# Mutational analysis of a nanobody designed against RepC

The target is the replication initiation protein RepC from Erythrobacter donghaensis.

Target sequence, which may represent a single domain: MTRKEAHLLFTSGREFIPATDDHQDWIIAACDIGKKLNINPRLMAKGFETLGIEQMLWGLHIVQWRVTEGMIDKNAGAYFNGMLRKAQTNELDLDRTIWGIRTEMGLRN

Starting nanobody sequence: QVQLVESGGGLVQAGGSLRLSCAASGRGFKIRAMGWFRQAPGKERDIVAAITWTMDYAYYADSVKGRFTISRDNAKNTVYLQMNSLKPEDTAVYYCNARSTRPGSTVLEKSWGQGTQVTVSS

Computed backbone of the complex, before any changes:
């Protein structure tokens, strides 16, 4: 996932797409999303540790987008924690999740 | 533009400690994050630790976790790096970095300090 692709996909979260590929900008963007979604700081720390900077940012963008589109019945933290559990068991596939989002957007056009 | 002034570098024996400080100054800015990067001779400048102003969260590179602690003083726009259990491989020029915005802008501006040498002898 590139920043350009994210800009096209995450239309409700464009303010959180970092302007550069500098990792500090990516950390800032991830923390801004976490604050907006009221994700527990301990869970944020676990997220960075589990996913690394890049997957942390895109994972949070997926959560932010799904919340904004009204697709999540449970709170953002619970959804994000489920994502981390999948990562810890090697069951997380963000590319497959992004493909599913693209399909959902196509059905809405 | 934000001006960054670093202090606290020097020569220390392995196992020793140093504390780095970096103060941000200037007009019309809002700090979003500050951090420390380091560059050893012949290597790329790498992130060491970063702290955000929007969330009480500190990031650490794996190589320094448990040994280094980043902290901030929001009133002074100052960041600190407490470096404990120093190793020869920690020898580098340490750069303070800040990401900031001007009033009415969402664009993150990047500022660097001049760097401070940390040398860890065996």
């Amino acid at each position: 996932m590139t920043r350009k692709e994210a800009h096209l996909l995450f239309t409700s979260g464009r303010e959180f797409i970092p302007a550069t590929d500098d990792h500090q900008d990516w950390i800032i963007a991830a923390c801004d999303i976490g604050k907006k979604l009221n994700i527990n700081p301990r869970l944020m720390a676990k997220g960075f540790e589990t996913l690394g900077i890049e997957q942390m940012l895109w994972g949070l963008h997926i959560v932010q987008w799904r919340v904004t589109e009204g697709m999540i019945d449970k709170n953002a933290g619970a959804y994000f924690n489920g994502m981390l559990r999948k990562a810890q068991t090697n069951e997380l596939d963000l590319d497959r999740t992004i493909w599913g989002i693209r399909t959902e957007m196509g059905l809405r056009n | 533009q934000v001006q960054l002034v670093e202090s606290g570098g020097g020569l220390v024996q392995a196992g020793g400690s140093l504390r780095l400080s970096c103060a941000a100054s200037g007009r019309g800015f809002k700090i979003r994050a500050m951090g420390w990067f380091r560059q050893a001779p012949g290597k790329e400048r790498d992130i060491v630790a970063a702290i955000t102003w929007t969330m009480d969260y500190a990031y650490y590179a794996d190589s320094v976790k448990g040994r280094f602690t980043i902290s901030r003083d929001n009133a002074k726009n100052t960041v600190y790096l407490q470096m404990n259990s120093l190793k020869p491989e920690d020898t580098a020029v340490y750069y303070c970095n800040a990401r900031s915005t001007r009033p009415g802008s969402t664009v993150l501006e990047k500022s660097w300090g001049q760097g401070t040498q940390v040398t860890v002898s065996s």

All structures and effects on binding described here are computational predictions, not measurements.

1. The first trial introduces Arg32Gly and Tyr57Phe into the starting nanobody, and predicted binding is reduced. Beforehand, binder Arg32 in CDR1 forms a salt bridge with target Asp32, while binder Tyr57 in CDR2 rests against the target's Cys31, Ala45 and Phe48. The mutations remove a positive charge and a hydroxyl group, but the variant cannot be placed reliably, so its contacts are unknown. The starting design remains the running best.

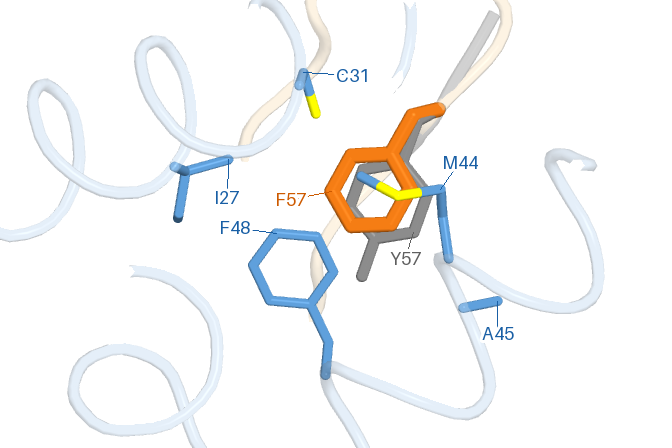
Tyr57Phe overlaid on the earlier pose, with the old side chain gray, the new one orange, and target residues including Cys31, Ala45 and Phe48 blue. Each close-up shows one of several predicted models, with close polar atoms joined by dashes; a bond that most other predictions lack is treated as absent in the text.

2. With Arg32Gly and Tyr57Gly, predicted binding is reduced. No dependable model of the complex emerges. Glycine can supply neither the charge that pairs with target Asp32 nor the ring that meets target Phe48, and it may also loosen the binder's loops.

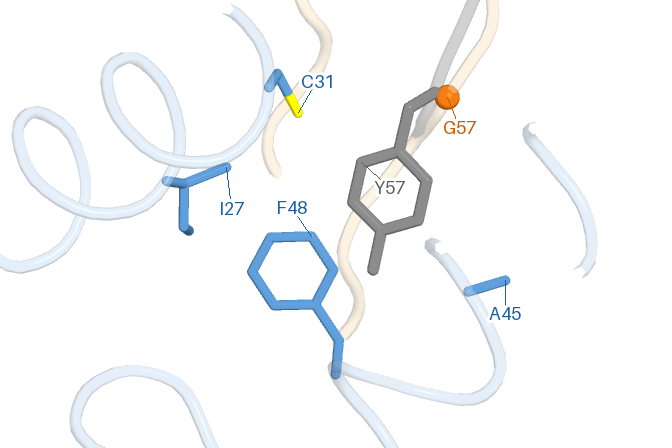
Tyr57Gly overlaid on the earlier pose, beside target Ile27, Cys31, Ala45 and Phe48.

3. Combining Tyr57Glu with Arg99Glu reduces predicted binding. In the running best, binder Arg99 in CDR3 lies along the target's Gln24 and Ile28 and forms a salt bridge with its Asp25. The variant's orientation is uncertain, but the added negative charges plausibly suit a site bearing target Asp22, Asp25 and Asp32 poorly.

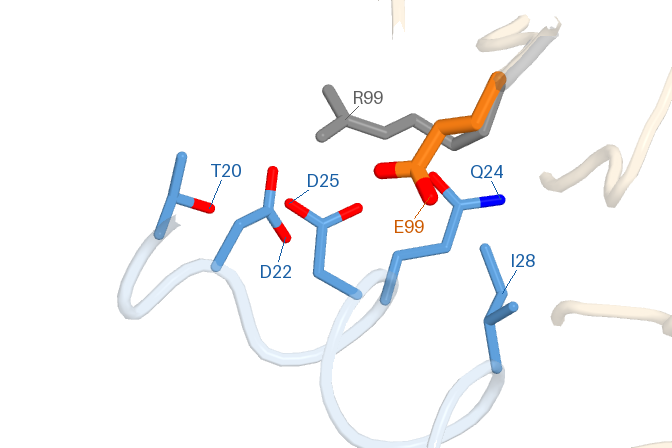
Arg99Glu overlaid on the earlier pose, near target Asp22, Gln24, Asp25 and Ile28.

4. Arg99Tyr is tested alone, and predicted binding is reduced. Tyrosine keeps a large side chain at this CDR3 position but cannot form the salt bridge with target Asp25. Although the new contacts are unresolved, the result suggests that bulk is no substitute for positive charge here.

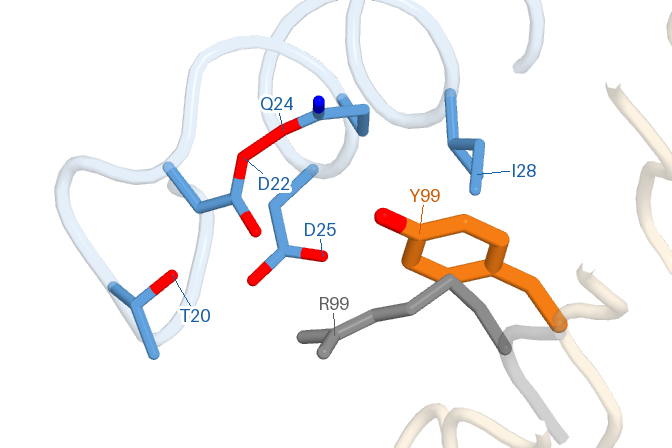
Arg99Tyr with target Thr20, Asp22, Gln24, Asp25 and Ile28.

5. The single mutation Arg99Lys improves predicted binding. Like arginine, lysine lies against the target's Gln24 and Ile28 and pairs with its Asp25, but it also forms a salt bridge with target Asp22. Its flexible chain and compact charged tip may fit better between these acidic groups. This variant becomes the running best, and binder Lys99 is carried forward.

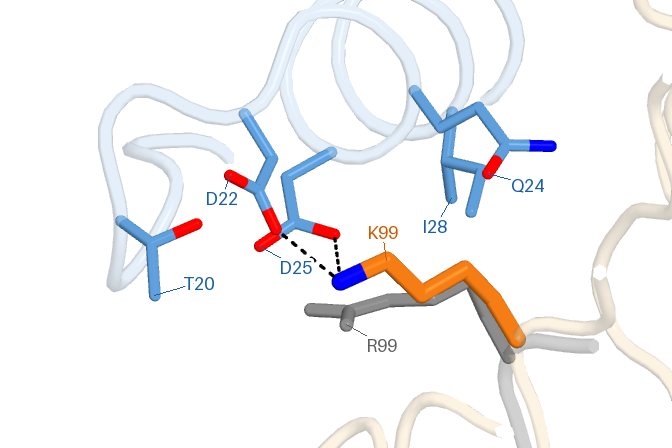
Arg99Lys among target Thr20, Asp22, Gln24, Asp25 and Ile28.

6. When Tyr57Trp and Leu108Asp are added, predicted binding is reduced. Binder Leu108 in CDR3 contacts the target's Asp25 and Ile28 in the running best, so aspartate would bring a negative charge near an acid and a hydrophobic side chain. Tryptophan meanwhile enlarges the ring facing target Phe48. Either could be responsible, and the modelled complex is too uncertain to distinguish them.

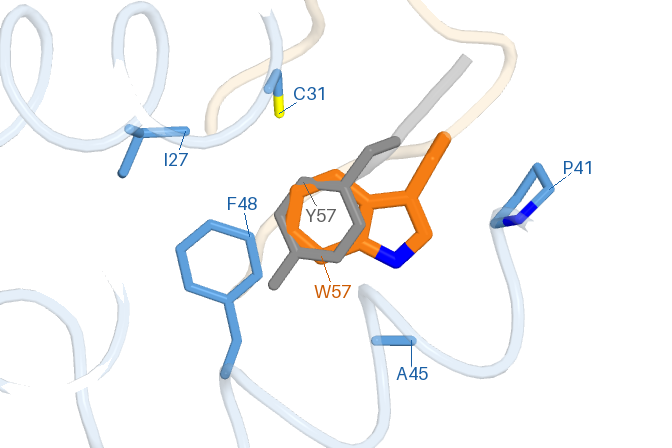
Tyr57Trp beside target Ile27, Cys31, Pro41, Ala45 and Phe48.

7. Lys99Thr together with Lys110Arg reduces predicted binding. Binder Thr99 hydrogen-bonds to target Gln24 and still touches target Ile28, but gives up the salt bridges to the target's Asp22 and Asp25. Further along CDR3, binder Arg110 pairs with both aspartates, whereas the lysine it replaces reaches only target Asp22. Charge supplied from position 110 apparently does not make up for its removal at position 99.

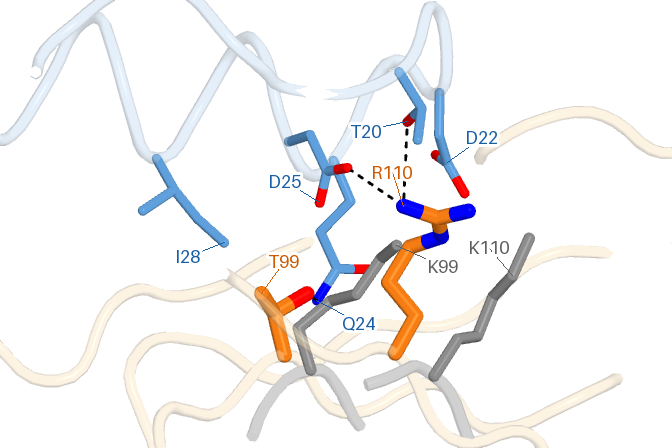
Lys99Thr and Lys110Arg with target Asp22, Gln24, Asp25 and Ile28.

8. For the CDR1 mutations Arg32Tyr and Gly35Met, predicted binding is greatly reduced. In the running best, binder Arg32 touches target Ile28 as well as pairing with target Asp32, and binder Gly35 only grazes target Gln24. The variant has no reliable placement. Tyrosine removes the charge, and methionine may crowd a spot that previously held no side chain.

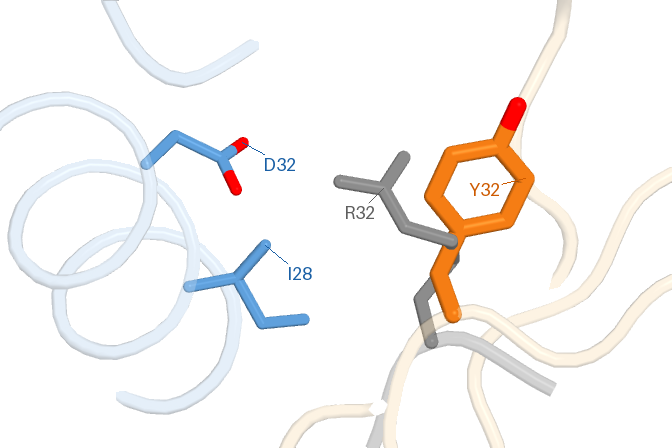
Arg32Tyr next to target Ile28 and Asp32.

9. This trial pairs Arg32Leu with Thr54Ser, and predicted binding is reduced. Binder Thr54 in CDR2 hydrogen-bonds to target Asp32, the same residue that binder Arg32 engages. Serine retains a hydroxyl, whereas leucine cannot form a salt bridge. Lost charge is therefore a plausible cause, though the mutations are not separated and their contacts cannot be assigned.

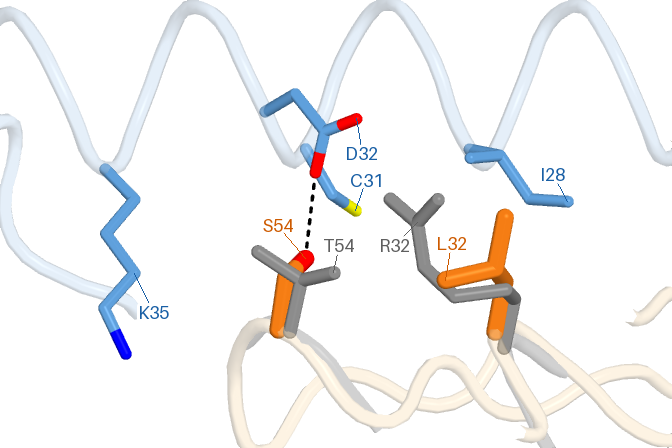
Thr54Ser and Arg32Leu with target Ile28, Cys31, Asp32 and Lys35.

10. Introducing Thr54Arg and Lys99Leu sharply reduces predicted binding. Leucine cannot maintain the salt bridges from binder position 99 to the target's Asp22 and Asp25. Arginine might in principle pair with target Asp32, but it is much longer than threonine and could be repelled by target Lys35. No trustworthy pose is available to check either idea.

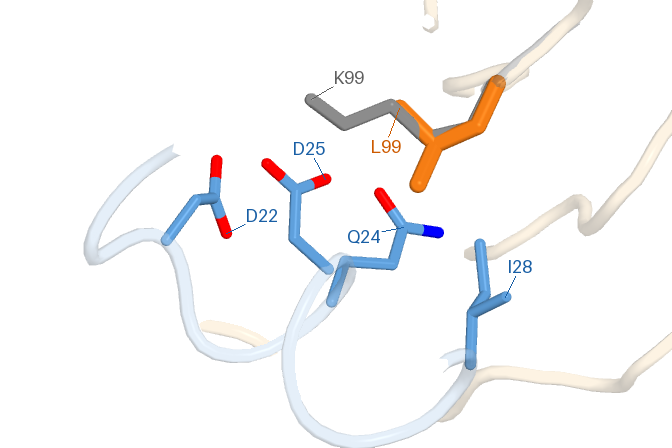
Lys99Leu facing target Asp22, Gln24, Asp25 and Ile28.

11. With Met55Tyr and Lys99Arg, predicted binding is reduced. Binder Met55 in CDR2 nestles among the target's Cys31, Gly34, Lys35 and Met44, where a rigid ring may fit less easily than a flexible chain. The variant's geometry is uncertain. Because Lys99Arg reverses the gain of trial 5, the result does not establish that tyrosine is itself harmful.

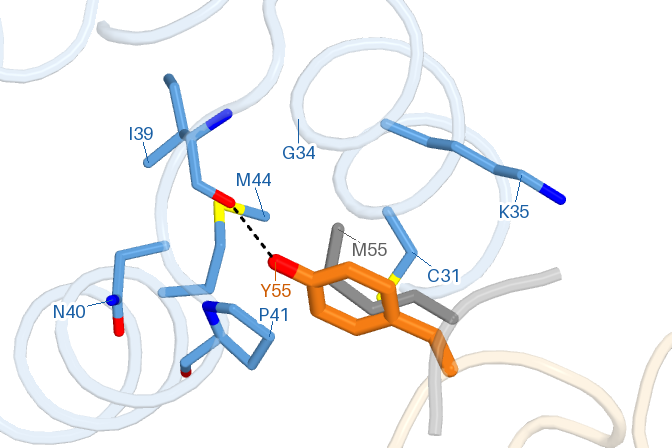
Met55Tyr near target Cys31, Gly34, Lys35, Pro41 and Met44.

12. Tyr59Leu and Lys99Ser are made together, and predicted binding is greatly reduced. Binder Tyr59 in CDR2 lies against the target's Ile27 and Ile53, and leucine would keep that position hydrophobic, though with less reach. Serine lacks the length and charge with which binder Lys99 engages the target's aspartates. With the complex unresolved, the loss cannot be apportioned.

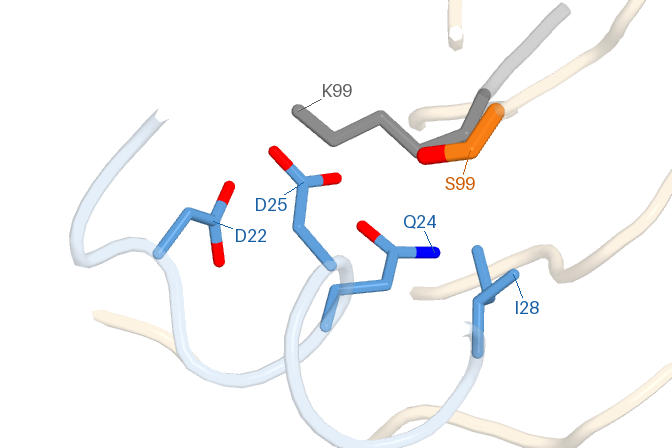
Lys99Ser with target Asp22, Gln24, Asp25 and Ile28.

13. The combination of Tyr57Trp and Leu108Ile reduces predicted binding. Binder Trp57 keeps contact with target Phe48 but loses the target's Cys31 and Ala45. Binder Ile108 makes no stable contact, whereas leucine touches the target's Asp25 and Ile28, and binder Met55 also parts from target Lys35. Both replacements are hydrophobic, which suggests that shape matters at one or both positions.

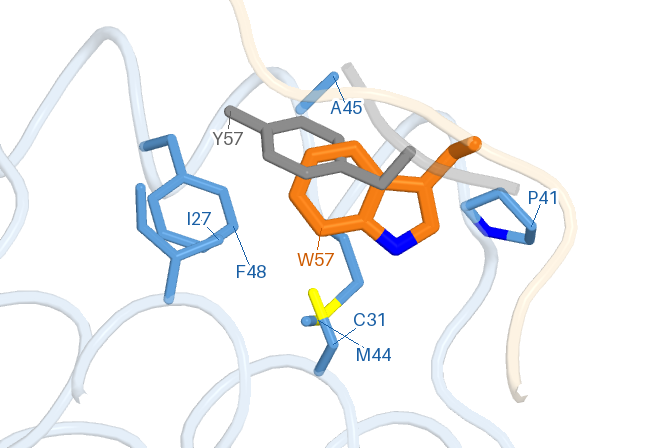
Tyr57Trp among target Ile27, Cys31, Met44, Ala45 and Phe48.

14. With Thr54Val and Tyr59Met, predicted binding is greatly improved. Valine replaces threonine's hydroxyl with a methyl group, trading the hydrogen bond to target Asp32 for packing against the target's Cys31 and Lys35. Binder Met59 keeps contact with target Ile27 but not target Ile53, and binder Met55 now reaches target Pro41. A better nonpolar fit across CDR2 is a reasonable inference, although neither mutation can be credited alone. Both join Lys99 in the new running best.

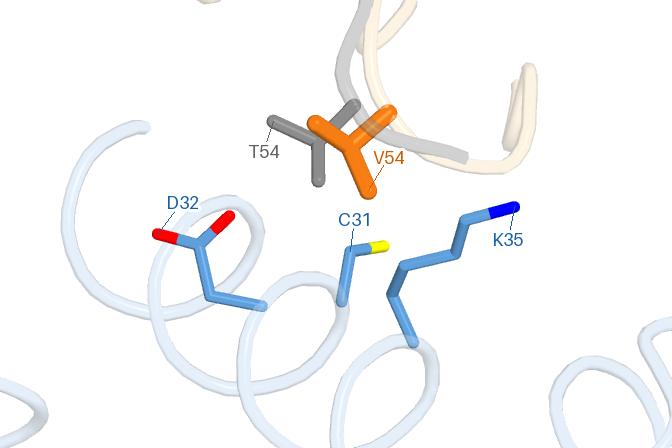
Thr54Val beside target Cys31, Asp32 and Lys35.

15. Arg32Tyr combined with Tyr57Ser strongly reduces predicted binding. In the running best, binder Tyr57 covers the target's Ile27, Cys31, Ala45 and Phe48, a hydrophobic surface that serine is probably too small and polar to match. Tyrosine at binder position 32 also forfeits the salt bridge with target Asp32. The variant settles into no convincing orientation.

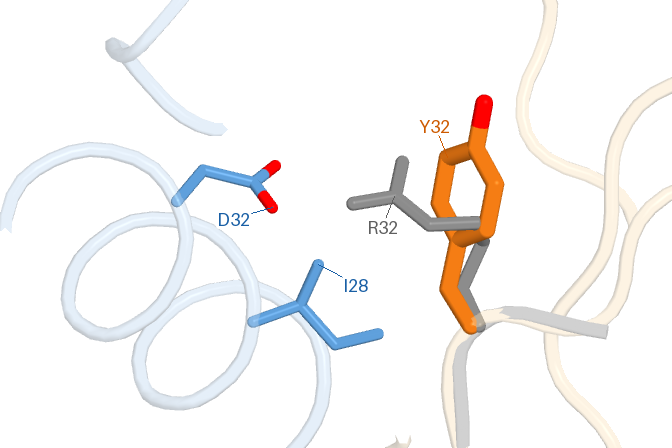
Arg32Tyr overlaid on the earlier pose, with target Ile28 and Asp32.

16. After Met55Glu and Asn97His, predicted binding is greatly reduced. Glutamate would place a charge where binder Met55 meets a largely nonpolar patch that includes the target's Cys31, Pro41 and Met44. The bulkier histidine may disturb the hydrogen bond from binder Asn97 in CDR3 to target Gln24. Both explanations are tentative, since the new interface cannot be modelled reliably.

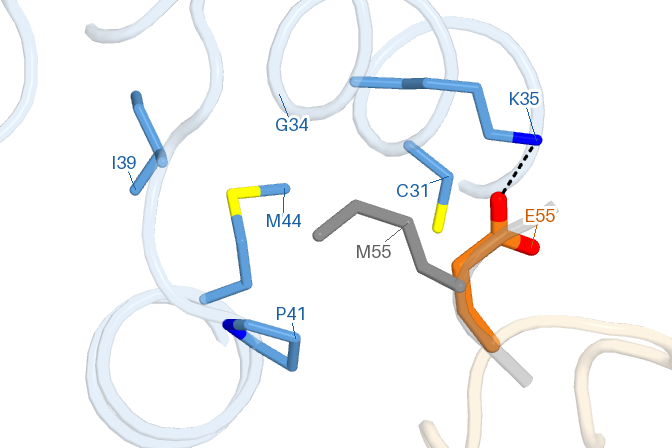
Met55Glu near target Cys31, Gly34, Lys35, Pro41 and Met44.

17. The CDR2 mutations Thr52Ser and Tyr57Phe reduce predicted binding by a large margin. Binder Thr52 sits against the target's Ile27, Ile28 and Cys31, whereas serine merely brushes the last of these. Binder Phe57 retains the target's Ile27 and Phe48 but loses its Cys31 and Ala45. Binder Val54 also leaves target Cys31, although binder Met59 gains target Ile53. Removing just a methyl and a hydroxyl thus appears to loosen the packing around target Cys31.

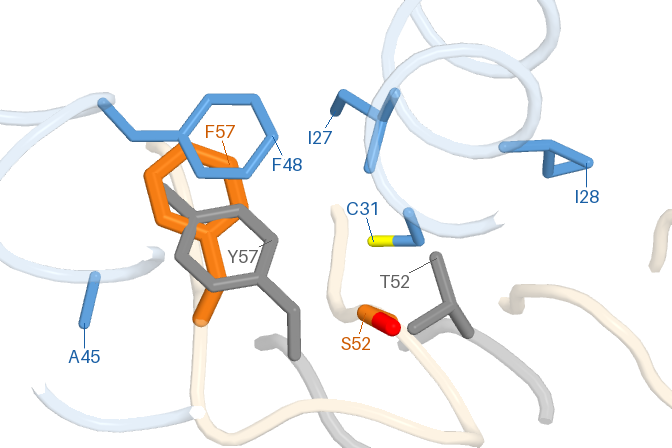
Tyr57Phe and Thr52Ser with target Ile27, Ile28, Cys31, Ala45 and Phe48.

18. The CDR1 mutations Arg32Lys and Ala33Gly improve predicted binding. Binder Lys32 preserves the salt bridge with target Asp32 and the contact with target Ile28. Binder Gly33 only skims the target's Gln24 and Ile28, whereas alanine rests on the latter. Elsewhere, binder Met59 gains the target's His23 and Ile53, while binder Lys110 loses its salt bridge with target Asp22. The nanobody may settle slightly differently, but these mixed changes do not clearly explain the gain. Both mutations enter the running best.

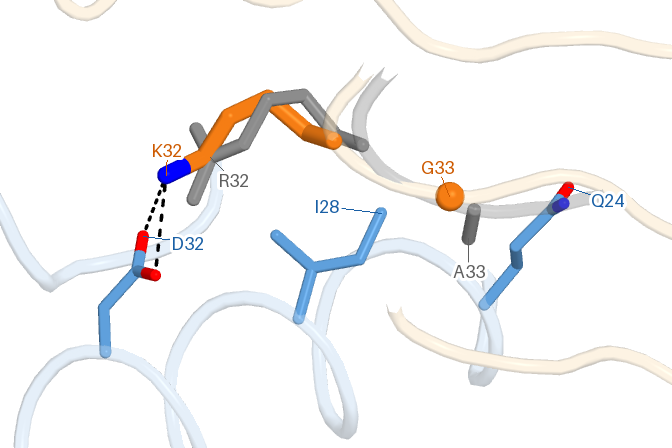
Arg32Lys and Ala33Gly beside target Gln24, Ile28 and Asp32.

19. When Gly33Leu and Lys99Tyr are introduced, predicted binding is greatly reduced. Binder Tyr99 still touches the target's Gln24 and Ile28 but forms no salt bridges. Binder Leu33 contacts the target's Gln24, Ile27 and Ile28, apparently at its neighbors' expense: binder Ala50 loses the first of these, and binder Thr52 loses both isoleucines. New contacts from binder Ile47 to target Gln24 and from binder Lys110 to target Asp22 evidently do not compensate. Lost charge and crowding may both contribute.

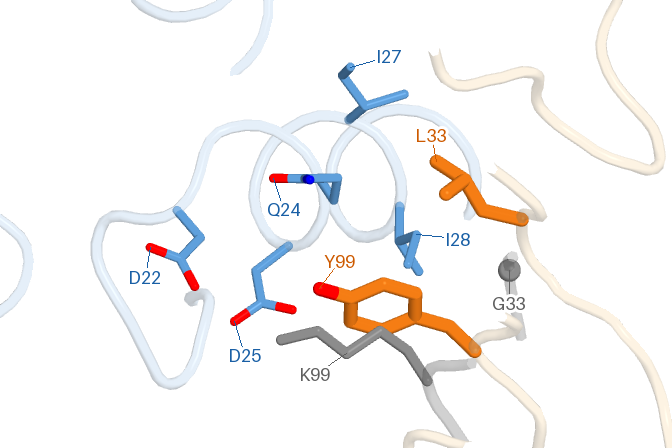
Lys99Tyr and Gly33Leu with target Asp22, Gln24, Asp25, Ile27 and Ile28.

The best design overall is that of trial 18. It carries Arg32Lys, Ala33Gly, Thr54Val, Tyr59Met and Arg99Lys, numbered sequentially along the chain as throughout, and its predicted binding is greatly improved over that of the starting nanobody.

Final nanobody sequence: QVQLVESGGGLVQAGGSLRLSCAASGRGFKIKGMGWFRQAPGKERDIVAAITWVMDYAMYADSVKGRFTISRDNAKNTVYLQMNSLKPEDTAVYYCNAKSTRPGSTVLEKSWGQGTQVTVSS

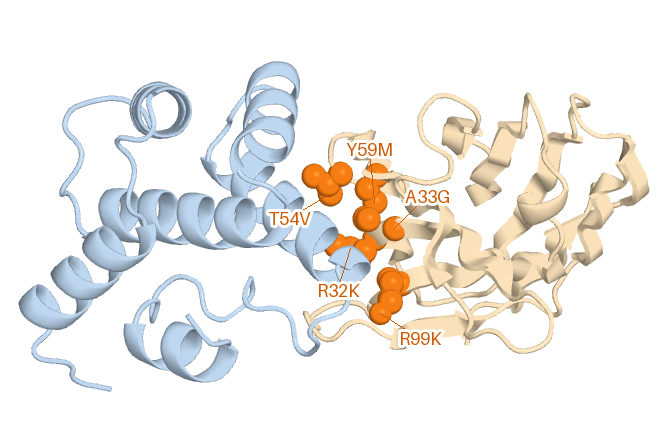
The whole final complex, with the target pale blue, the binder pale orange and the side chains that differ from the start shown as orange spheres.

Taken together, the predictions favor a binder that offers positive charge to the target's Asp22, Asp25 and Asp32 and closely fitted nonpolar groups to the helical surface around its Ile27, Ile28 and Cys31. The clearest preference, supported by single mutations, is at binder position 99, where lysine outperforms arginine and arginine outperforms tyrosine. Binder position 32 also appears to need a positive charge, although it is only ever changed alongside another residue. The favored pairing there is Lys32 with a minimal neighbor, Gly33.

In the binder's CDR2, the predictions favor the branched Thr52 and Val54, a flexible Met55 and an aromatic Tyr57 around target Cys31, with Met59 reaching the target's His23, Ile27 and Ile53. The best design also keeps binder Asn97 as a hydrogen-bond partner for target Gln24, and binder Leu108 against the target's Asp25 and Ile28.

The predictions disfavor uncharged residues at binder positions 32 and 99, acidic residues at 55, 57, 99 and 108, and added bulk at 33 and 35, although most of this evidence comes from paired mutations. Even conservative exchanges at binder positions 52, 57 and 108 accompany reduced predicted binding, so side-chain shape appears to matter on this surface as well as chemical class.